Researcher: The target is a cupin type-2 domain-containing protein from Bacillota.

Target sequence: MVSTEKNELGLLFQGPNFVVVKKGGKAGEKVENHNHPEANVVFTVVKGKVDVQLNQEEQHVLTPGTVLHFNGDNFIQATLVEDSEFIVTLVHKPE

Starting minibinder: QNFGDLKGFSRRARRDAMVVAATVLFSVGARRQRRELERLERRYAGDPDAMRVLEKMREYLRPSFEELDNQ

This is the structural model for those sequences.
Amino acid sequence: MVSTEKNELGLLFQGPNFVVVKKGGKAGEKVENHNHPEANVVFTVVKGKVDVQLNQEEQHVLTPGTVLHFNGDNFIQATLVEDSEFIVTLVHKPE
Amino acid sequence: QNFGDLKGFSRRARRDAMVVAATVLFSVGARRQRRELERLERRYAGDPDAMRVLEKMREYLRPSFEELDNQ
Repeated sequence: MVSTEKNELGLLFQGPNFVVVKKGGKAGEKVENHNHPEANVVFTVVKGKVDVQLNQEEQHVLTPGTVLHFNGDNFIQATLVEDSEFIVTLVHKPE
Repeated sequence: QNFGDLKGFSRRARRDAMVVAATVLFSVGARRQRRELERLERRYAGDPDAMRVLEKMREYLRPSFEELDNQ
């Protein structure tokens, strides 16, 4: 087979220039502020509703099916508005 | 400053840092972050490059972990 399926929480894939994780939690819980300067970040909500803030100012309330991209130089923090699950894909910047 | 400053790290350590950062920092809540960090510290025991990344991550998260211990 040339493909692999995964749907569990945690590290899903580690490729030569990308990482994919699936995470989740309960309403009110948070993702602590941080950045990923070596990567572009793709944030995908699969269940629930997630309030993302970039650089503690640019707010995005994300629902299932919405995809958010940002340069990893920017800081992300998030609060789960309800019980939620999301997928983060990190793609290494060319250098 | 923050975990994203990997100046001086090898190519292997930077690759490991991206996996560690994704796994730990996107974990929801400090308890899950600590659990994941501890799991990775056990998994990578004996790997100096990975342990340098994990040590940096622990320092970055130390205030959050101390806050948990005070509850």

Modeller: All structures and binding effects discussed here are predicted, not measured.

Researcher: What does Q33M do?

Modeller: This mutant is predicted to bind better and becomes the template for further replacements. In binder helix 2, Gln33 only grazes target Glu32, whereas methionine rests against it, perhaps covering the glutamate's nonpolar stem. Binder Val28 loses contact with target Lys30.

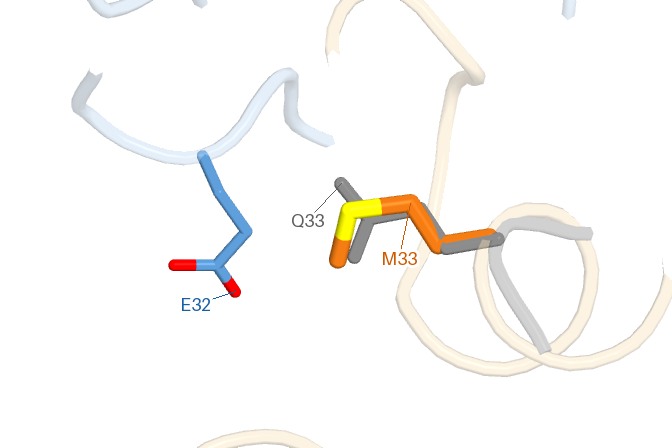
Q33M beside target Glu32, with the old side chain gray, the new one orange and target residues blue. In every panel, a dashed line is a polar contact in that particular model; the text counts only contacts that most of the models share.

Researcher: And R15M, in helix 1?

Modeller: It is predicted to be harmless but no gain, so the template stays. Arginine skims target Gln14, Gly15 and Pro16. Methionine shifts toward target Phe18, Val19 and His92, but its contacts are just as faint.

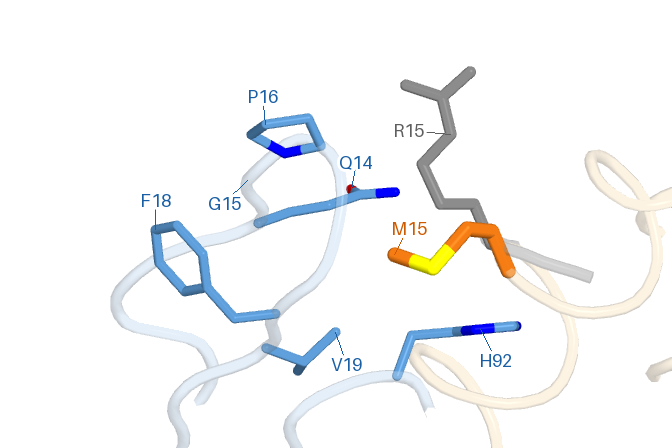
R15M near target Gln14, Gly15, Pro16, Phe18, Val19 and His92.

Researcher: How about T23D, also in helix 1?

Modeller: Predicted binding is about the same, and Thr23 remains. Aspartate keeps the backbone hydrogen bond to target Lys23 and adds a salt bridge there. The cost of stripping water from both charges may offset their attraction.

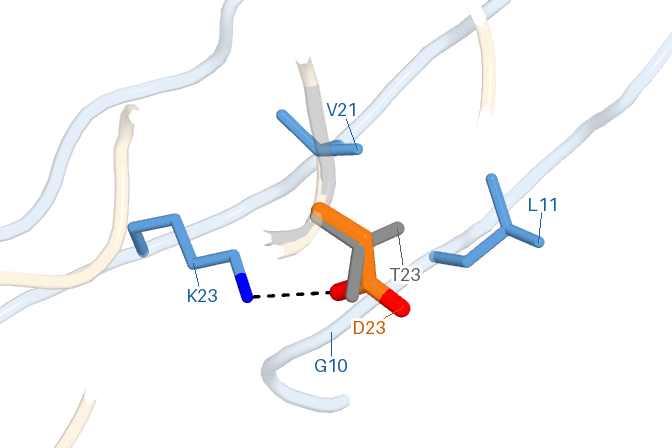
T23D with target Leu11, Val21 and Lys23.

Researcher: What happens with Y60E, in helix 3?

Modeller: It is predicted to be tolerated, without displacing the template. Tyrosine's hydrogen bond to the backbone of target Asn33 disappears, and glutamate finds no lasting partner, so that bond seems dispensable.

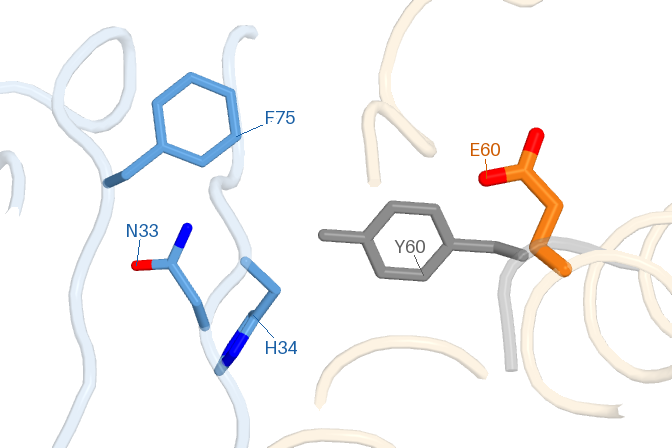
Y60E near target Asn33, His34 and Phe75.

Researcher: And G4Y?

Modeller: It is expected to help and joins the template. In the binder's opening loop, glycine only brushes target Pro37 and Glu38. Tyrosine lies against target Asn35, His36 and Pro37 and hydrogen-bonds to His36. A ring with a polar tip plausibly suits this partly polar loop.

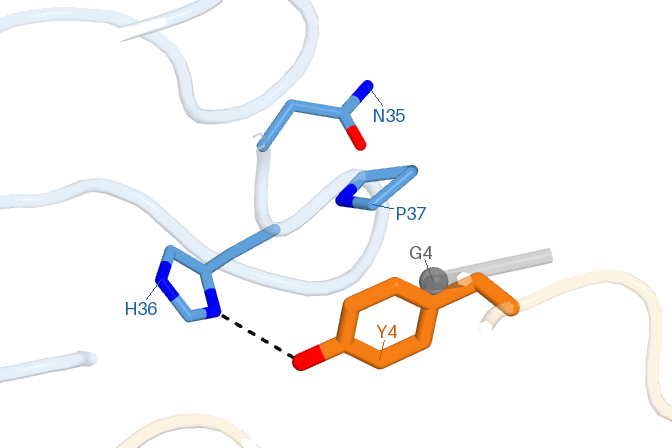
G4Y with target Asn35, His36 and Pro37.

Researcher: What about M18R+V28L+M33L?

Modeller: This mutant is predicted to bind far worse and is dropped. In helix 1, Arg18 hydrogen-bonds to target His92 but gives up methionine's nonpolar contact with target Leu90. In the following loop, Leu28 trades target Gly25 for Lys30, while binder Leu33 still meets target Glu32. A charge near nonpolar surface could be costly, but no single replacement can be blamed.

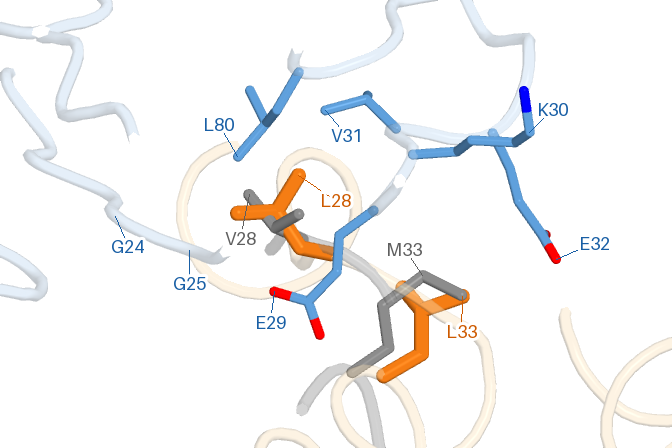
V28L+M33L with target Gly24, Gly25, Glu29, Lys30, Glu32 and Leu80.

Researcher: And V28I alone?

Modeller: It is expected to hurt, so valine stays. Val28 nestles among target Gly24, Gly25, Glu29, Leu80 and Phe86. Isoleucine reaches target Lys23 and Lys30 but leaves Gly25, and binder Phe26 loses target Phe86. One extra carbon may be enough to disturb a snug fit.

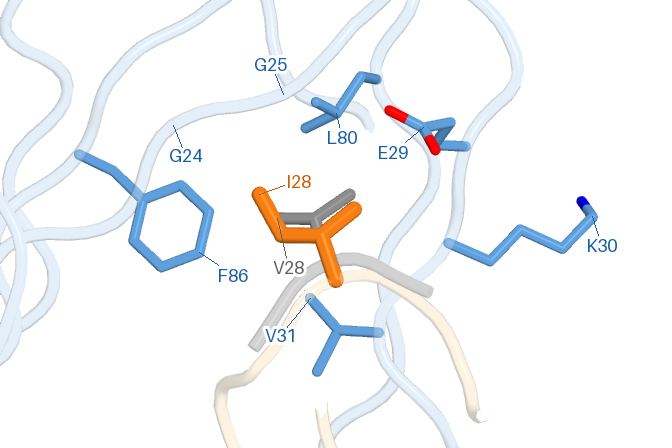
V28I among target Gly24, Gly25, Glu29, Lys30, Leu80 and Phe86.

Researcher: How does T23V+V28Y+G29Y fare?

Modeller: It is predicted to be very damaging and is set aside. In the template, Thr23 bonds through backbone to target Lys23, Val28 occupies its niche, and loop residue Gly29 pairs backbones with target Lys30. The mutant cannot be placed reliably, so its contacts are unknown. Two large rings might crowd the loop.

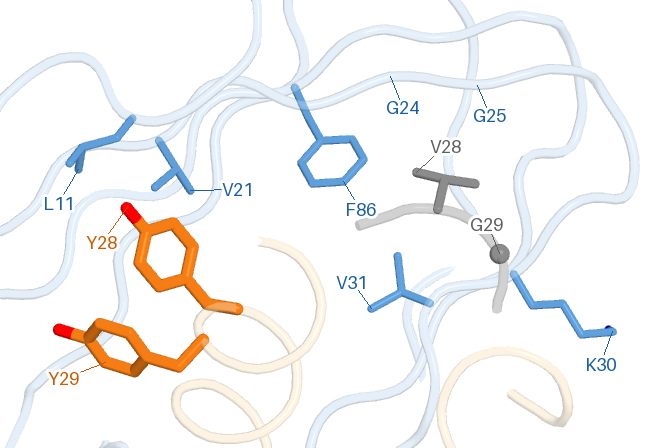
V28Y+G29Y laid onto the template's pose, near target Gly24, Gly25, Lys30, Val31 and Phe86.

Researcher: What does V19I do in helix 1?

Modeller: It is predicted to be neutral, leaving the template as it is. Both side chains touch target Leu11 and Gln14, so the added carbon finds no new partner.

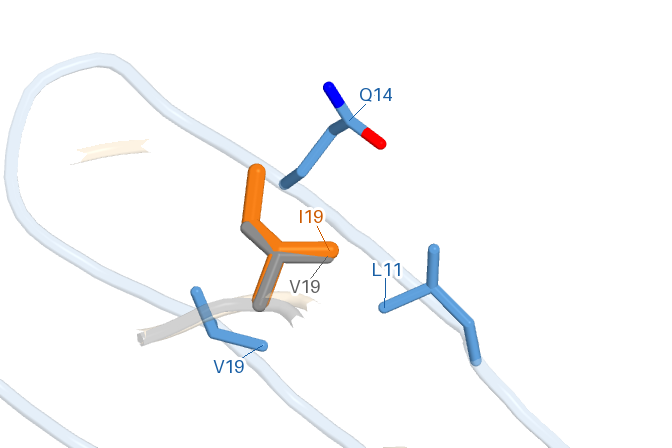
V19I beside target Leu11, Gln14 and Val19.

Researcher: And T23I+F26S+D49E?

Modeller: The combination is predicted to be advantageous and becomes the template. Ile23 keeps the backbone bond to target Lys23 and adds nonpolar contact with target Leu11. In helix 1, Phe26 touches target His34, His36, Phe43, Ile76, Phe86 and Val88, whereas serine rests only against target Lys23. Position 49, in helix 3, makes no sustained contact either way. Binder Glu36 gains a salt bridge to target Lys23, while binder Val19 and Ala22 loosen from target Leu11 and Leu90, respectively. Losing so much aromatic contact makes the gain surprising, and the credit cannot be divided.

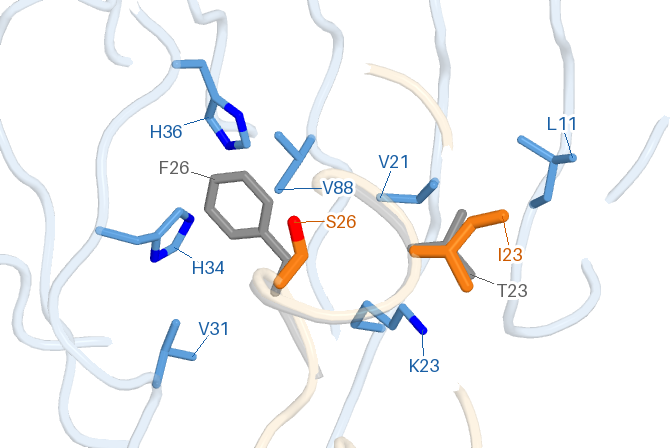
T23I+F26S with target Leu11, Lys23, His34, His36 and Val88.

Researcher: What about A22W, in helix 1?

Modeller: It is expected to hurt badly, so alanine stays. Alanine lightly touches target Val19, Val21, Lys23, His36 and Leu90. Tryptophan presses against target Val19, His36, Ala39 and Leu90, but binder Tyr4 loses target His36 and binder Met18 loses target Leu90. The bulky ring appears to displace its neighbours.

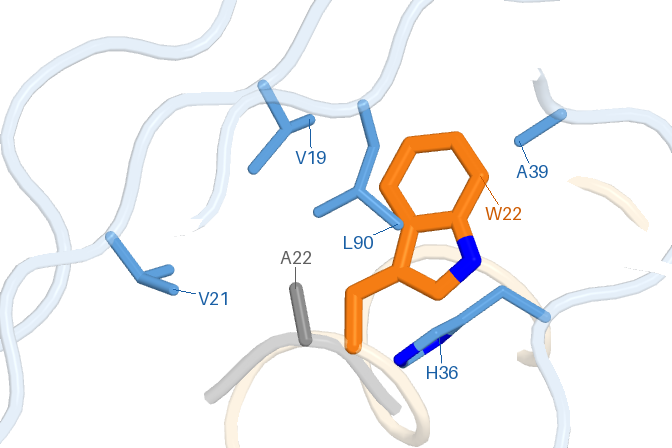
A22W among target Val19, Val21, His36, Ala39 and Leu90.

Researcher: And Y4T+G29Y+M33I?

Modeller: This mutant is predicted to bind much worse and is discarded. It alters the residues that meet target His36 and Pro37, Lys30, and Glu32, and no trustworthy bound arrangement emerges. Both mutants containing G29Y share that fate, which casts suspicion on it, though neither isolates it.

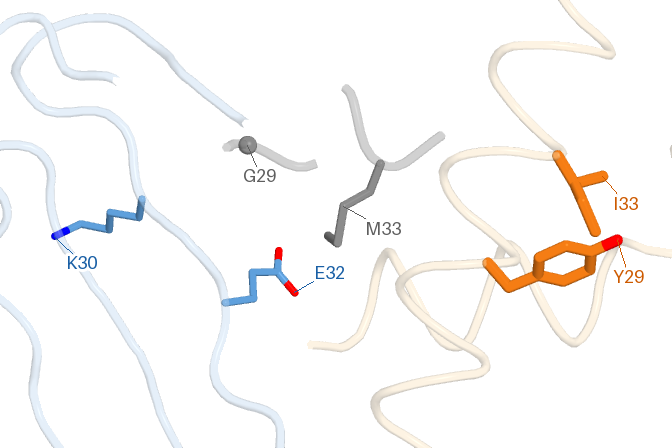
G29Y+M33I laid onto the template's pose, beside target Lys30 and Glu32.

Researcher: What happens with S26D?

Modeller: It is predicted to be tolerated, with no advantage, so serine remains. Where serine touches target Lys23, aspartate hydrogen-bonds to target His34 and His36 and contacts Val88. Binder Glu36 loses its salt bridge to target Lys23, possibly cancelling the gain.

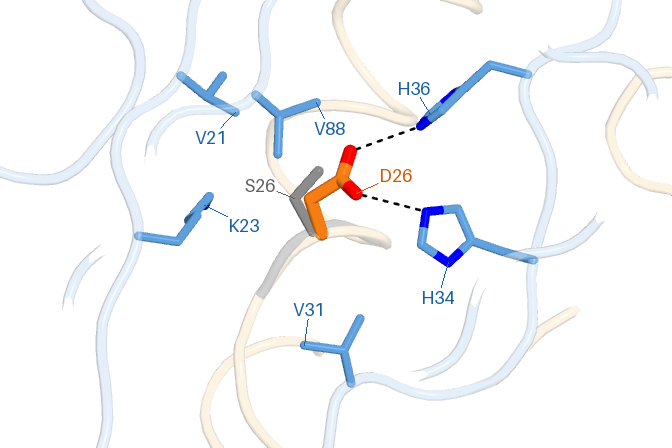
S26D with target Lys23, His34, His36 and Val88.

Researcher: And S26Y?

Modeller: It is predicted to be harmful and is not kept. Tyrosine exchanges serine's contact with target Lys23 for the pocket that phenylalanine fills in the starting design, and hydrogen-bonds to target His36. These richer contacts do not explain the decline.

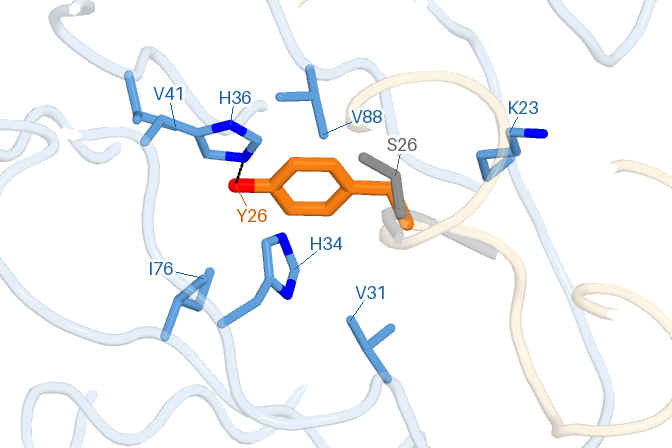
S26Y with target Lys23, His34, His36, Ile76 and Val88.

Researcher: How about A30R, in helix 2?

Modeller: Expected binding hardly changes, and the template stands. Alanine scarcely reaches target Glu32, while arginine lies along it and forms a salt bridge. Immobilizing a long, flexible side chain may cost as much as the pairing returns.

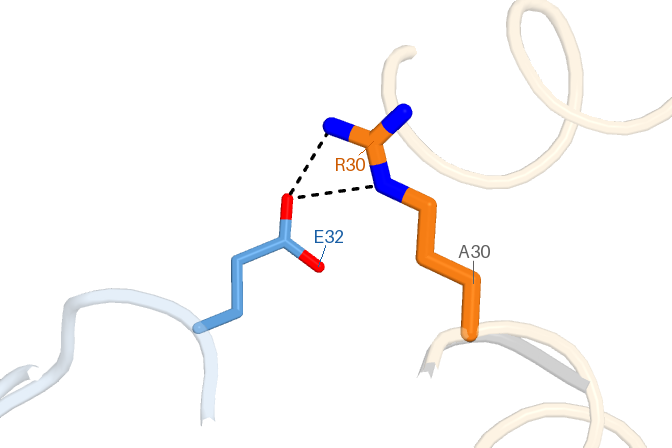
A30R beside target Glu32.

Researcher: What does V28W do?

Modeller: It is predicted to be severely damaging, so valine is retained. The mutant has no dependable placement on the target. Tryptophan is probably too large for valine's niche by target Gly24, Gly25, Leu80 and Phe86.

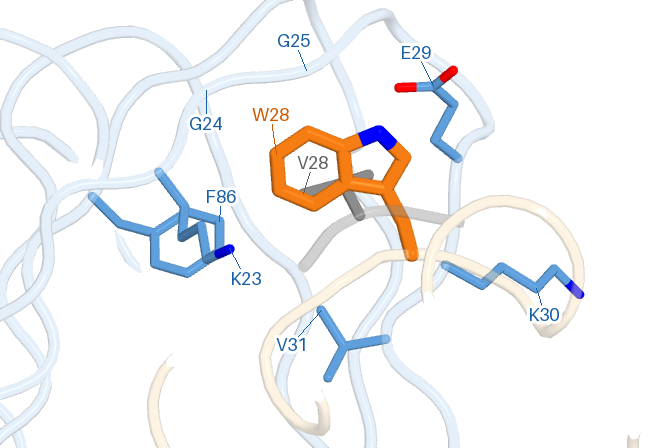
V28W with target Gly24, Gly25, Glu29, Lys30 and Phe86.

Researcher: And L25A, in helix 1?

Modeller: This mutant is predicted to bind worse, so leucine stays. Both residues touch target His34, but alanine presumably covers less of its ring. New contacts from binder Asn2 to target Asn35 and Pro37 apparently do not compensate.

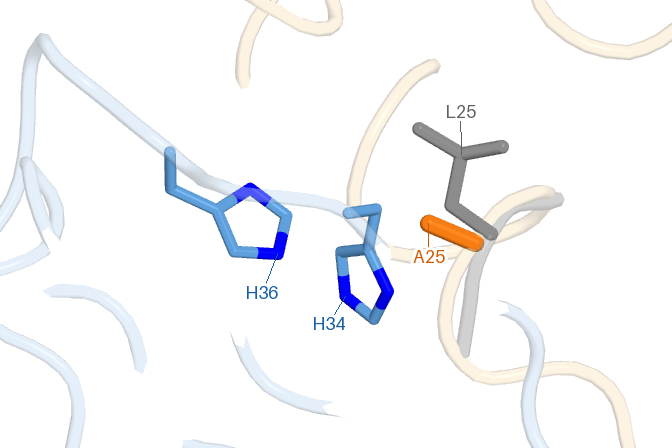
L25A beside target His34 and His36.

Researcher: Which design is best overall?

Modeller: The one carrying G4Y+T23I+F26S+Q33M+D49E. It is predicted to bind far better than the starting design, with a confidently modelled interface.

Final sequence: QNFYDLKGFSRRARRDAMVVAAIVLSSVGARRMRRELERLERRYAGDPEAMRVLEKMREYLRPSFEELDNQ

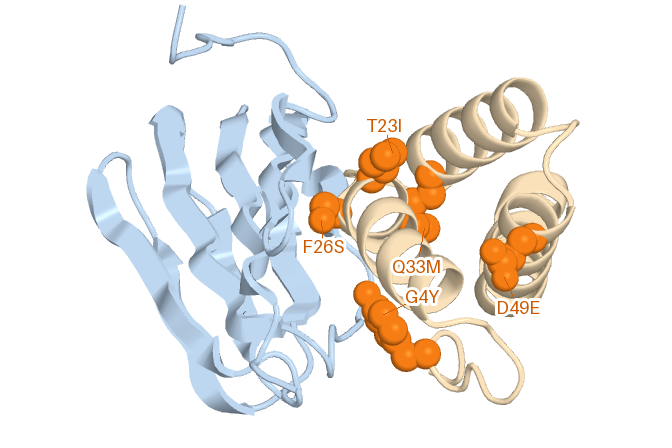
The final complex, with the target pale blue, the binder pale orange and side chains that differ from the start as orange spheres.

Researcher: What does this target want from a binder?

Modeller: The predictions favor a compact binder loop, with Val28 in the niche by target Leu80 and Phe86, and Gly29 pairing backbones with target Lys30. They also favor binder Tyr4 against target His36 and Pro37, binder Met33 along target Glu32, and leucine over alanine at binder position 25, against target His34.

Nonpolar binder Met18 and Ile23 cover target Leu90 and Leu11, respectively, although Ile23 shows its benefit only alongside other replacements. On the polar side, binder Ser27 and Glu36 engage target Lys23, and binder Arg11 and Arg32 pair with target Glu95 and Glu29, all untested by replacement. At binder position 26, small polar serine or aspartate is favored over tyrosine.

The predictions argue against enlarging binder Val28 or putting tryptophan at position 22 and, less certainly, against tyrosine at 29 or arginine at 18. Extra salt bridges from binder positions 23 or 30 bring no expected gain, so a good fit appears to matter more than added contacts.